Editing a nanobody against a DUF465 domain-containing protein

The target, a DUF465 domain-containing protein from Alphaproteobacteria: MVAYDEGAEDFYYGGYAMSLEEMIDELKTKHQALEAAIDEQIHRPHPDDIEIASLKKQKLRIKDEIATITNQ

The starting nanobody (VHH): EVQLVESGGGTVQPGGSLRLSCEVSGTDVSDSILGWDRQAPGKQRELVATIISEDYTSYADSVKGRFAISRDKDKNTVYLEMNNLKPEDTAVYYCDVLNLGDRNGRISLSWGQGTQVTVSS

Predicted complex (target, then binder):
């Protein structure tokens, strides 16, 4: 079996084939949700640095995937 | 392998309420970024709601204040509570799961089969 991390998505159970454009849009939206979560945490009276680091790692991972997909 | 099964769709009158469910297997909902999308006939898929954790949710402007995404770790299930439904909410609703994997892993994004929501007078 071949790994498909270069813009491929796993397609499961009765699912609809996702276009590249739809996958990029989904990733961008989840990236934006992570940005909002980081911003919310940073502005708390007692920010949780471990949680902020975790959210930033997830955000960066999604950003890297978008870059891979779009810069082929 | 990640599998998602949506349920809870149906036909309601404007102003009505529905709760959609999505049972997830193959990954833990508490370790994933989850969401709901919808697609109406002849329209592009619209991203409706995202949950990173109970503290971090986001919504499309068109549903904000009316829809609520949540999850149940014990049942490995994600929900979309829909209130004050309008005809423009008519669509097939899909739950989605984004798994980022480990540092060597690959991103996977999975959808379920969808559940039909129809809002008509």
């Amino acid at each position: 079996m071949v790994a498909y991390d270069e813009g491929a998505e796993d397609f499961y159970y009765g699912g609809y084939a996702m276009s590249l454009e739809e996958m990029i849009d989904e990733l961008k939206t989840k990236h934006q949700a992570l940005e909002a979560a980081i911003d919310e945490q940073i502005h708390r009276p007692h920010p949780d640095d471990i949680e902020i680091a975790s959210l930033k790692k997830q955000k960066l991972r999604i950003k890297d995937e978008i870059a891979t997909i779009t810069n082929q | 392998e990640v599998q998602l099964v949506e349920s809870g769709g149906g036909t309601v009158q404007p102003g009505g309420s529905l709760r959609l469910s999505c049972e997830v297997s193959g990954t833990d909902v508490s370790d994933s970024i989850l969401g709901w999308d919808r697609q109406a006939p002849g329209k592009q898929r619209e991203l409706v709601a995202t949950i990173i954790s109970e503290d971090y949710t986001s919504y499309a402007d068109s549903v904000k204040g009316r829809f609520a995404i949540s999850r149940d770790k014990d049942k490995n299930t994600v929900y979309l509570e829909m209130n004050n439904l309008k005809p423009e909410d008519t669509a097939v609703y899909y739950c989605d799961v984004l798994n980022l994997g480990d540092r060597n892993g690959r991103i996977s994004l999975s959808w379920g089969q969808g559940t039909q929501v129809t809002v008509s007078s």

The site is largely helical. The nanobody's CDR2 lies along target residues Ala33, Leu34, Ala37 and Glu40, while CDR3 reaches target Lys30, Gln58, Arg61 and Ile62. Numbering is sequential along each chain. All structures and binding outcomes here are computed predictions, not laboratory measurements. Each trial edits the best nanobody so far, called the reference.

Trial 1. With phenylalanine in place of Gly101 and serine in place of Arg103, both in CDR3, predicted affinity is about the same. The new ring rests on target Lys57 and Arg61, but binder Gly105 loses its backbone hydrogen bond to Arg61, so gain and loss may cancel. The starting design remains the reference.

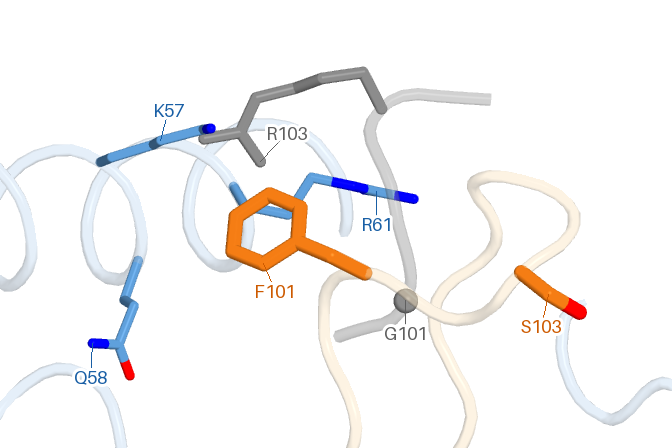
Phe101 and Ser103 with target Lys57, Gln58 and Arg61; old side chains are gray, new ones orange and target residues blue. The close-ups each come from a single predicted structure, whose polar contacts are dashed; some don't hold up in repeat predictions, and the text doesn't count them.

Trial 2. Tryptophan in place of Tyr56, isoleucine in place of Leu100 and asparagine in place of Arg106 make a poorer predicted binder. In CDR2, Trp56 reaches target Ala36 but gives up Glu51, Leu55 and the hydrogen bond to Gln41. Binder Asp55 also loses its salt bridge to target Arg44. Ile100 keeps leucine's contacts, so the cost may lie in CDR2.

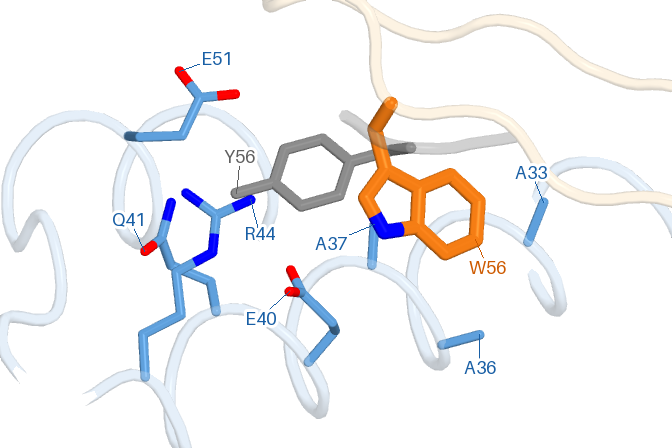
Tryptophan in place of Tyr56, with target residues including Ala36, Gln41 and Glu51.

Trial 3. Valine in place of Ile33 in CDR1 and phenylalanine in place of Leu109 in CDR3 send computed binding sharply down. The shorter valine no longer reaches target Leu34. Phe109 adds target Phe11 and Met23, apparently without compensating.

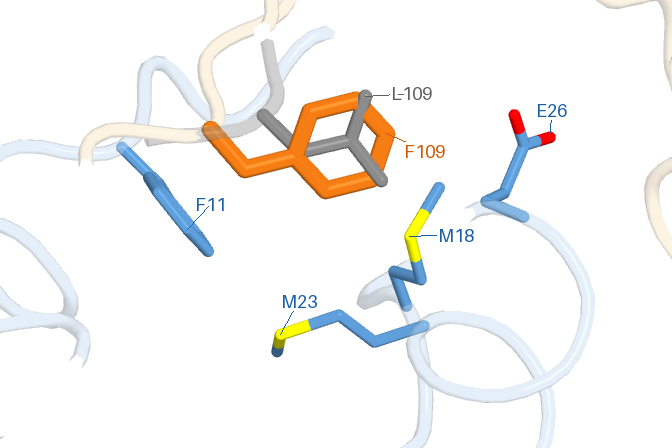
Phenylalanine in place of Leu109, with target Phe11, Met18, Met23 and Glu26.

Trial 4. Given arginine in place of Leu100, lysine in place of Leu109 and tyrosine in place of Ser110, the modelled interaction gets much weaker. No reliable complex is predicted. The leucines lay against target Ile62 and Met18 respectively, nonpolar neighbors that probably suit charged groups poorly.

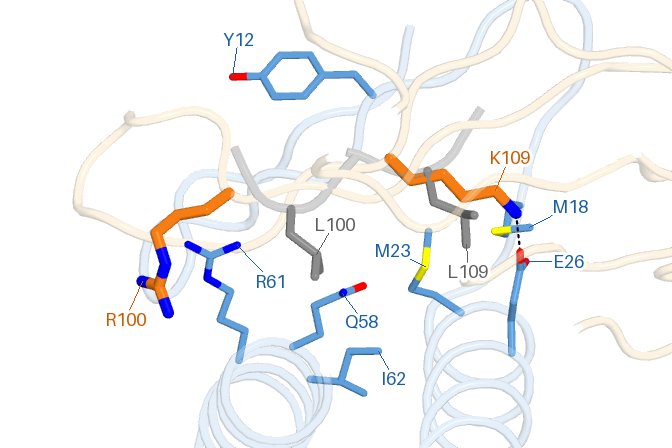
Arg100 and Lys109, with target residues including Met18, Arg61 and Ile62.

Trial 5. With leucine in place of Ile52 and phenylalanine in place of Leu100, predicted affinity is higher. Leu52 keeps target Ala33 and Leu34. Phe100 retains leucine's contacts and also lies against target Arg61, whose side chain is a plausible partner for an aromatic face. Binder Glu54 gains target Glu51, Ser54 and Leu55, though the salt bridge to target Arg44 goes. Both edits enter the reference.

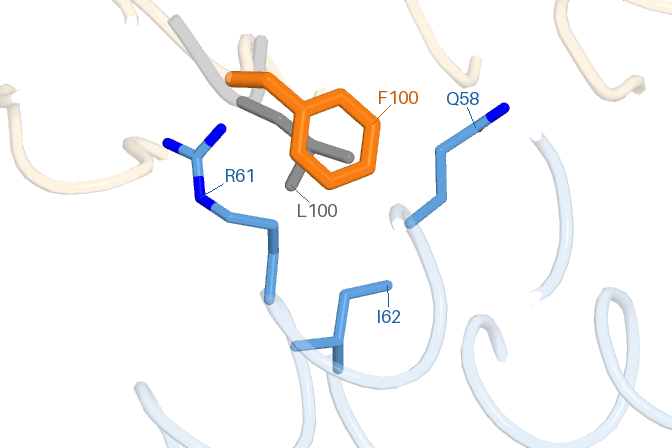
Phenylalanine in place of Leu100, with target Gln58, Arg61 and Ile62.

Trial 6. Proline in place of Phe100 and lysine in place of Arg106 underperform in silico. Proline touches only target Gln58, losing Arg61 and Ile62. Lys106 lacks the salt bridge that Arg106 makes to target Glu65 in the reference. Either loss could matter.

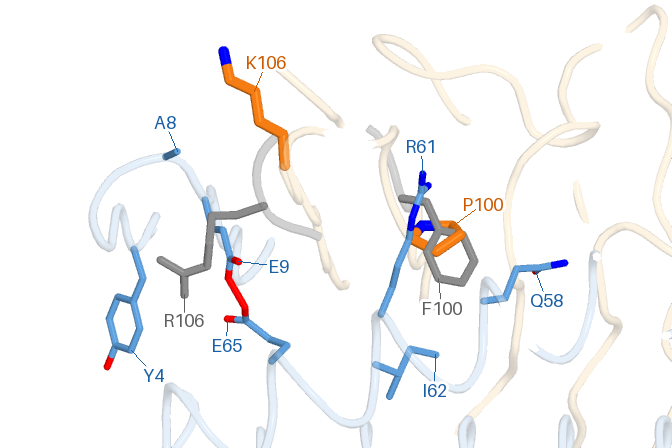
Pro100 and Lys106, with target residues including Gln58, Arg61, Ile62 and Glu65.

Trial 7. With aspartate in place of Glu54 and histidine in place of Phe100, computed binding drops steeply. Asp54 loses the hydrogen bonds to target Ser54 and Gln58 and puts its negative charge near target Glu51. The smaller, more polar histidine only grazes target Arg61. Repulsion and lost packing may both contribute.

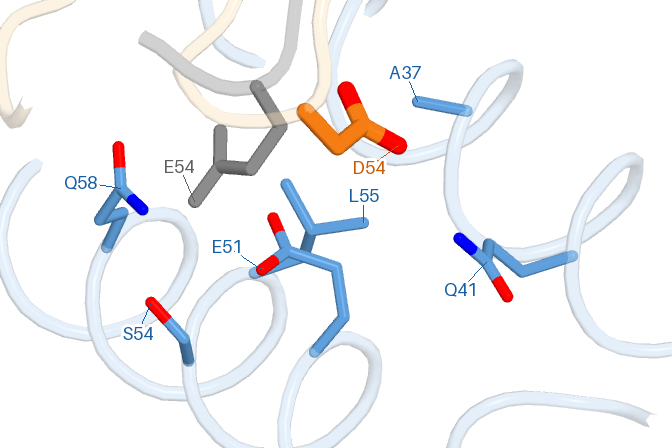
Aspartate in place of Glu54, with target residues including Glu51, Ser54 and Gln58.

Trial 8. Isoleucine in place of Tyr56 and arginine in place of Leu98 yield a far poorer predicted binder, with no dependable pose. Isoleucine cannot reproduce tyrosine's flat surface over target Ala37 and Glu40. Arginine would bring positive charge to where leucine meets target Lys30 and Ile62, a likely mismatch.

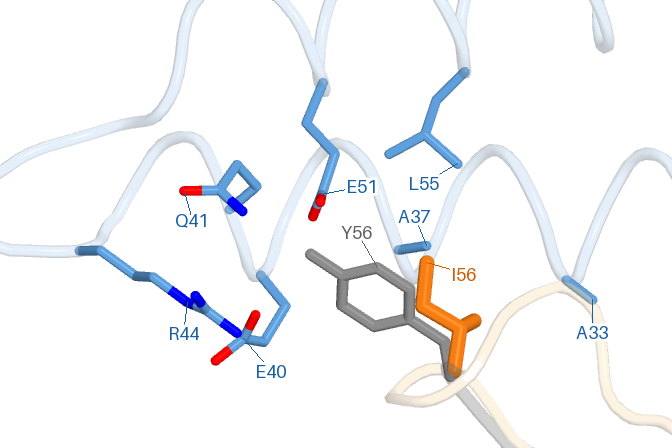
Isoleucine in place of Tyr56, laid onto the reference pose, with target residues including Ala37, Glu40 and Gln41.

Trial 9. With histidine in place of Glu54 and asparagine in place of Arg106, predicted affinity is much lower. Glu54 had hydrogen-bonded to target Ser54 and Gln58, and neutral asparagine cannot replace the salt bridge to target Glu65. The new pose is too uncertain to show which matters.

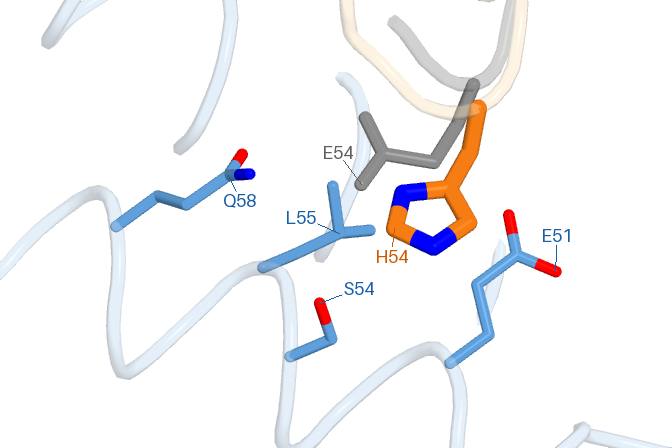
Histidine in place of Glu54, with target Glu51, Ser54, Leu55 and Gln58.

Trial 10. Valine in place of Ile33, asparagine in place of Leu52 and leucine in place of Phe100 greatly weaken the modelled interaction. No placement is convincing. Ile33 and Leu52 both covered target Leu34, so shortening one and making the other polar may undo that hydrophobic patch.

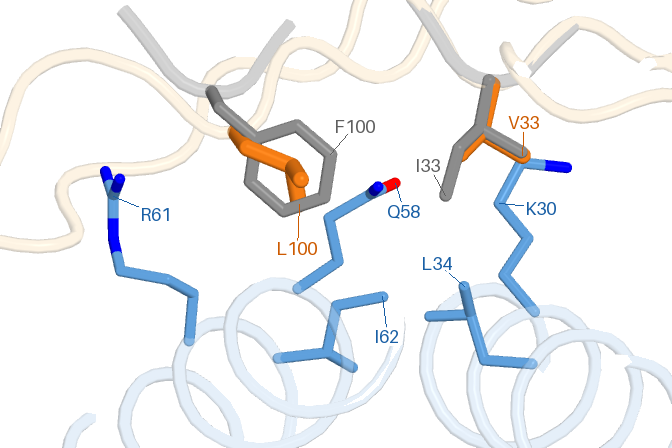
Val33 and Leu100, laid onto the reference pose, with target Lys30, Leu34, Gln58, Arg61 and Ile62.

Trial 11. With lysine in place of Gly35 in CDR1 and lysine in place of Asp96 in CDR3, computed binding goes far down. The pose is unresolved. Asp96 sat near the like-charged target Glu26 but formed a salt bridge with target Lys30. The edits remove that partner and probably crowd Lys30 with positive charge.

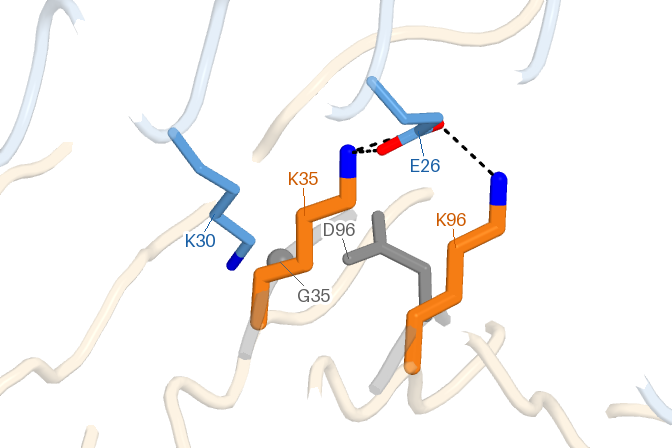
Lys35 and Lys96, with target Glu26 and Lys30.

Trial 12. Glutamate in place of Ile33, tyrosine in place of Ile107 and methionine in place of Ser110 underperform by a wide margin in silico. No trustworthy complex emerges. Glutamate might pair with target Lys30 but would be a poor cover for its Leu34, and tyrosine may be too bulky where Ile107 met target Glu65.

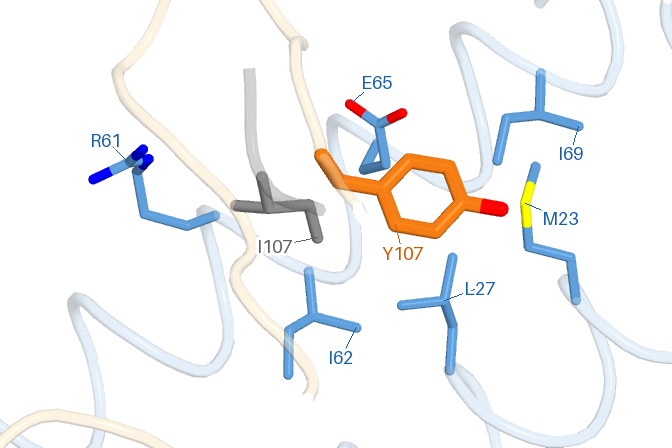
Tyrosine in place of Ile107, laid onto the reference pose, with target residues including Arg61, Ile62 and Glu65.

Trial 13. With valine in place of Leu52, phenylalanine in place of Leu98 and methionine in place of Ile107, predicted affinity is far lower. Phe98 and Met107 reach target Phe11, and CDR3 gains backbone hydrogen bonds with target Tyr12. However, Val52 trades target Leu34 for Ala37, and binder Glu54 loses target Glu51, Ser54 and Leu55. The helical contacts seem worth more than the new ones.

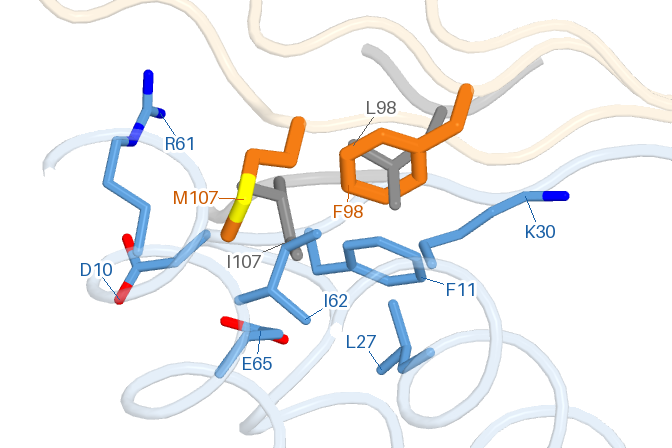
Phe98 and Met107, with target residues including Phe11, Leu27, Ile62 and Glu65.

Trial 14. Tryptophan in place of Leu52 and isoleucine in place of Phe100 make the modelled interaction weaker. Trp52 spreads onto target Lys30 and Leu55, while binder Ile33 loses target Lys30 and Leu34, suggesting that the large ring displaces its neighbor. Ile100 also misses target Ile62.

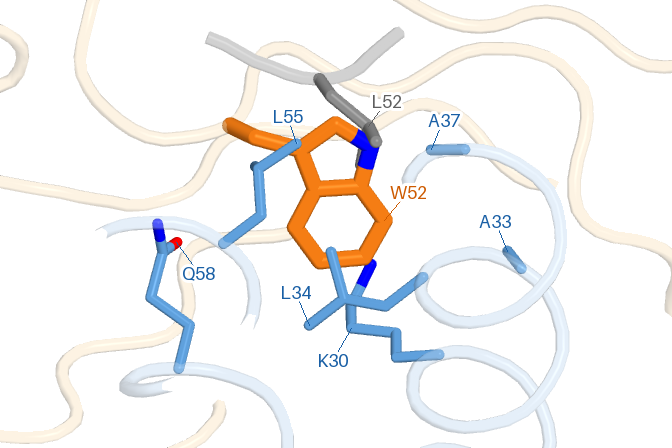
Tryptophan in place of Leu52, with target residues including Lys30, Leu34 and Leu55.

Trial 15. Threonine in place of Glu54, phenylalanine in place of Tyr56 and phenylalanine in place of Ser58, all in CDR2, give a better predicted binder. Where serine only brushed target Ala33, Phe58 covers target Gln32, Ala33 and Ala36. Phe56 lies over target Ala36, Ala37 and Glu40, and Thr54 touches target Glu51 without a like charge. Hydrogen bonds at binder positions 54 and 56 disappear, so broader packing on the alanines may outweigh them. All three edits join the reference.

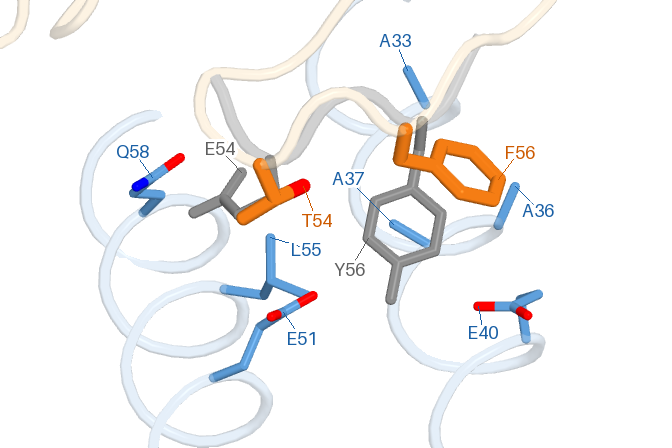
Thr54 and Phe56, with target residues including Ala36, Ala37, Glu40 and Glu51.

Trial 16. With tyrosine in place of Ile33 and isoleucine in place of Thr54, computed binding falls sharply. Tyr33 keeps target Lys30 and Leu34 and adds a hydrogen bond to target Gln58, while Ile54 exchanges target Glu51 for Leu55. These contacts do not explain the drop.

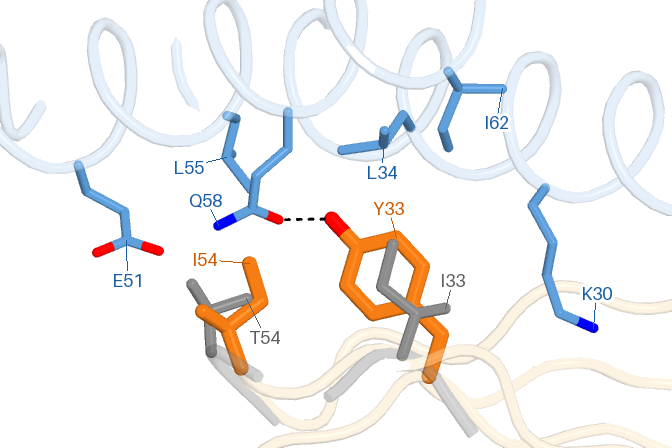
Tyr33 and Ile54, with target residues including Lys30, Leu34, Leu55 and Gln58.

Trial 17. Leucine in place of Phe56 and arginine in place of Gly105 lower predicted affinity. Arg105 preserves the backbone hydrogen bond to target Arg61. Leu56 retains only target Ala37, and binder Thr50 and Phe58 lose target Ala33 and Gln32 respectively, suggesting that CDR2 sits less snugly without the ring.

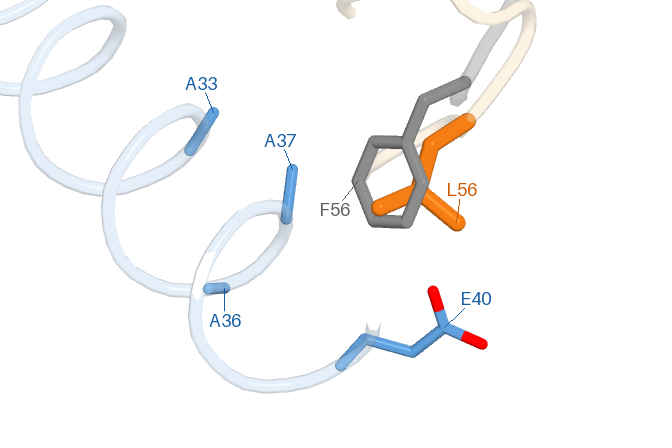
Leucine in place of Phe56, with target Ala33, Ala36, Ala37 and Glu40.

The best design comes from trial 15 and carries Leu52, Thr54, Phe56, Phe58 and Phe100. It outperforms the start in silico, with moderate confidence in its predicted interface.

Final sequence: EVQLVESGGGTVQPGGSLRLSCEVSGTDVSDSILGWDRQAPGKQRELVATILSTDFTFYADSVKGRFAISRDKDKNTVYLEMNNLKPEDTAVYYCDVLNFGDRNGRISLSWGQGTQVTVSS

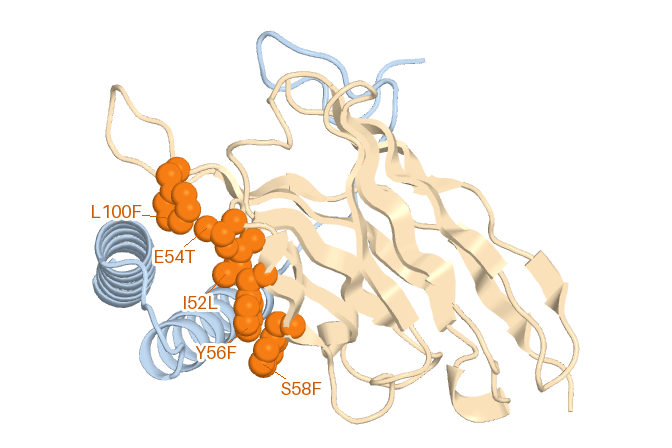
The final complex, with the target pale blue, the binder pale orange and side chains that differ from the start as orange spheres.

Because edits always come in groups, preferences at single positions are inferences. The predictions favor phenylalanines at binder positions 56 and 58, covering the target's alanine-rich helix face, and another at 100, against target Gln58, Arg61 and Ile62. They favor medium aliphatic side chains in between: binder Ile33 and Leu52 on target Leu34, and binder Leu98 on target Lys30 and Ile62. Binder Asp96 supplies a counter-charge for target Lys30, while a small, neutral threonine at binder position 54 suits target Glu51.

The predictions disfavor charges at the hydrophobic positions, added positive charge near target Lys30, tryptophan at binder positions 52 and 56, and shorter side chains that lose target Leu34. Extra contacts with target Phe11 and Tyr12 appear to be a poor exchange for close packing on the helices.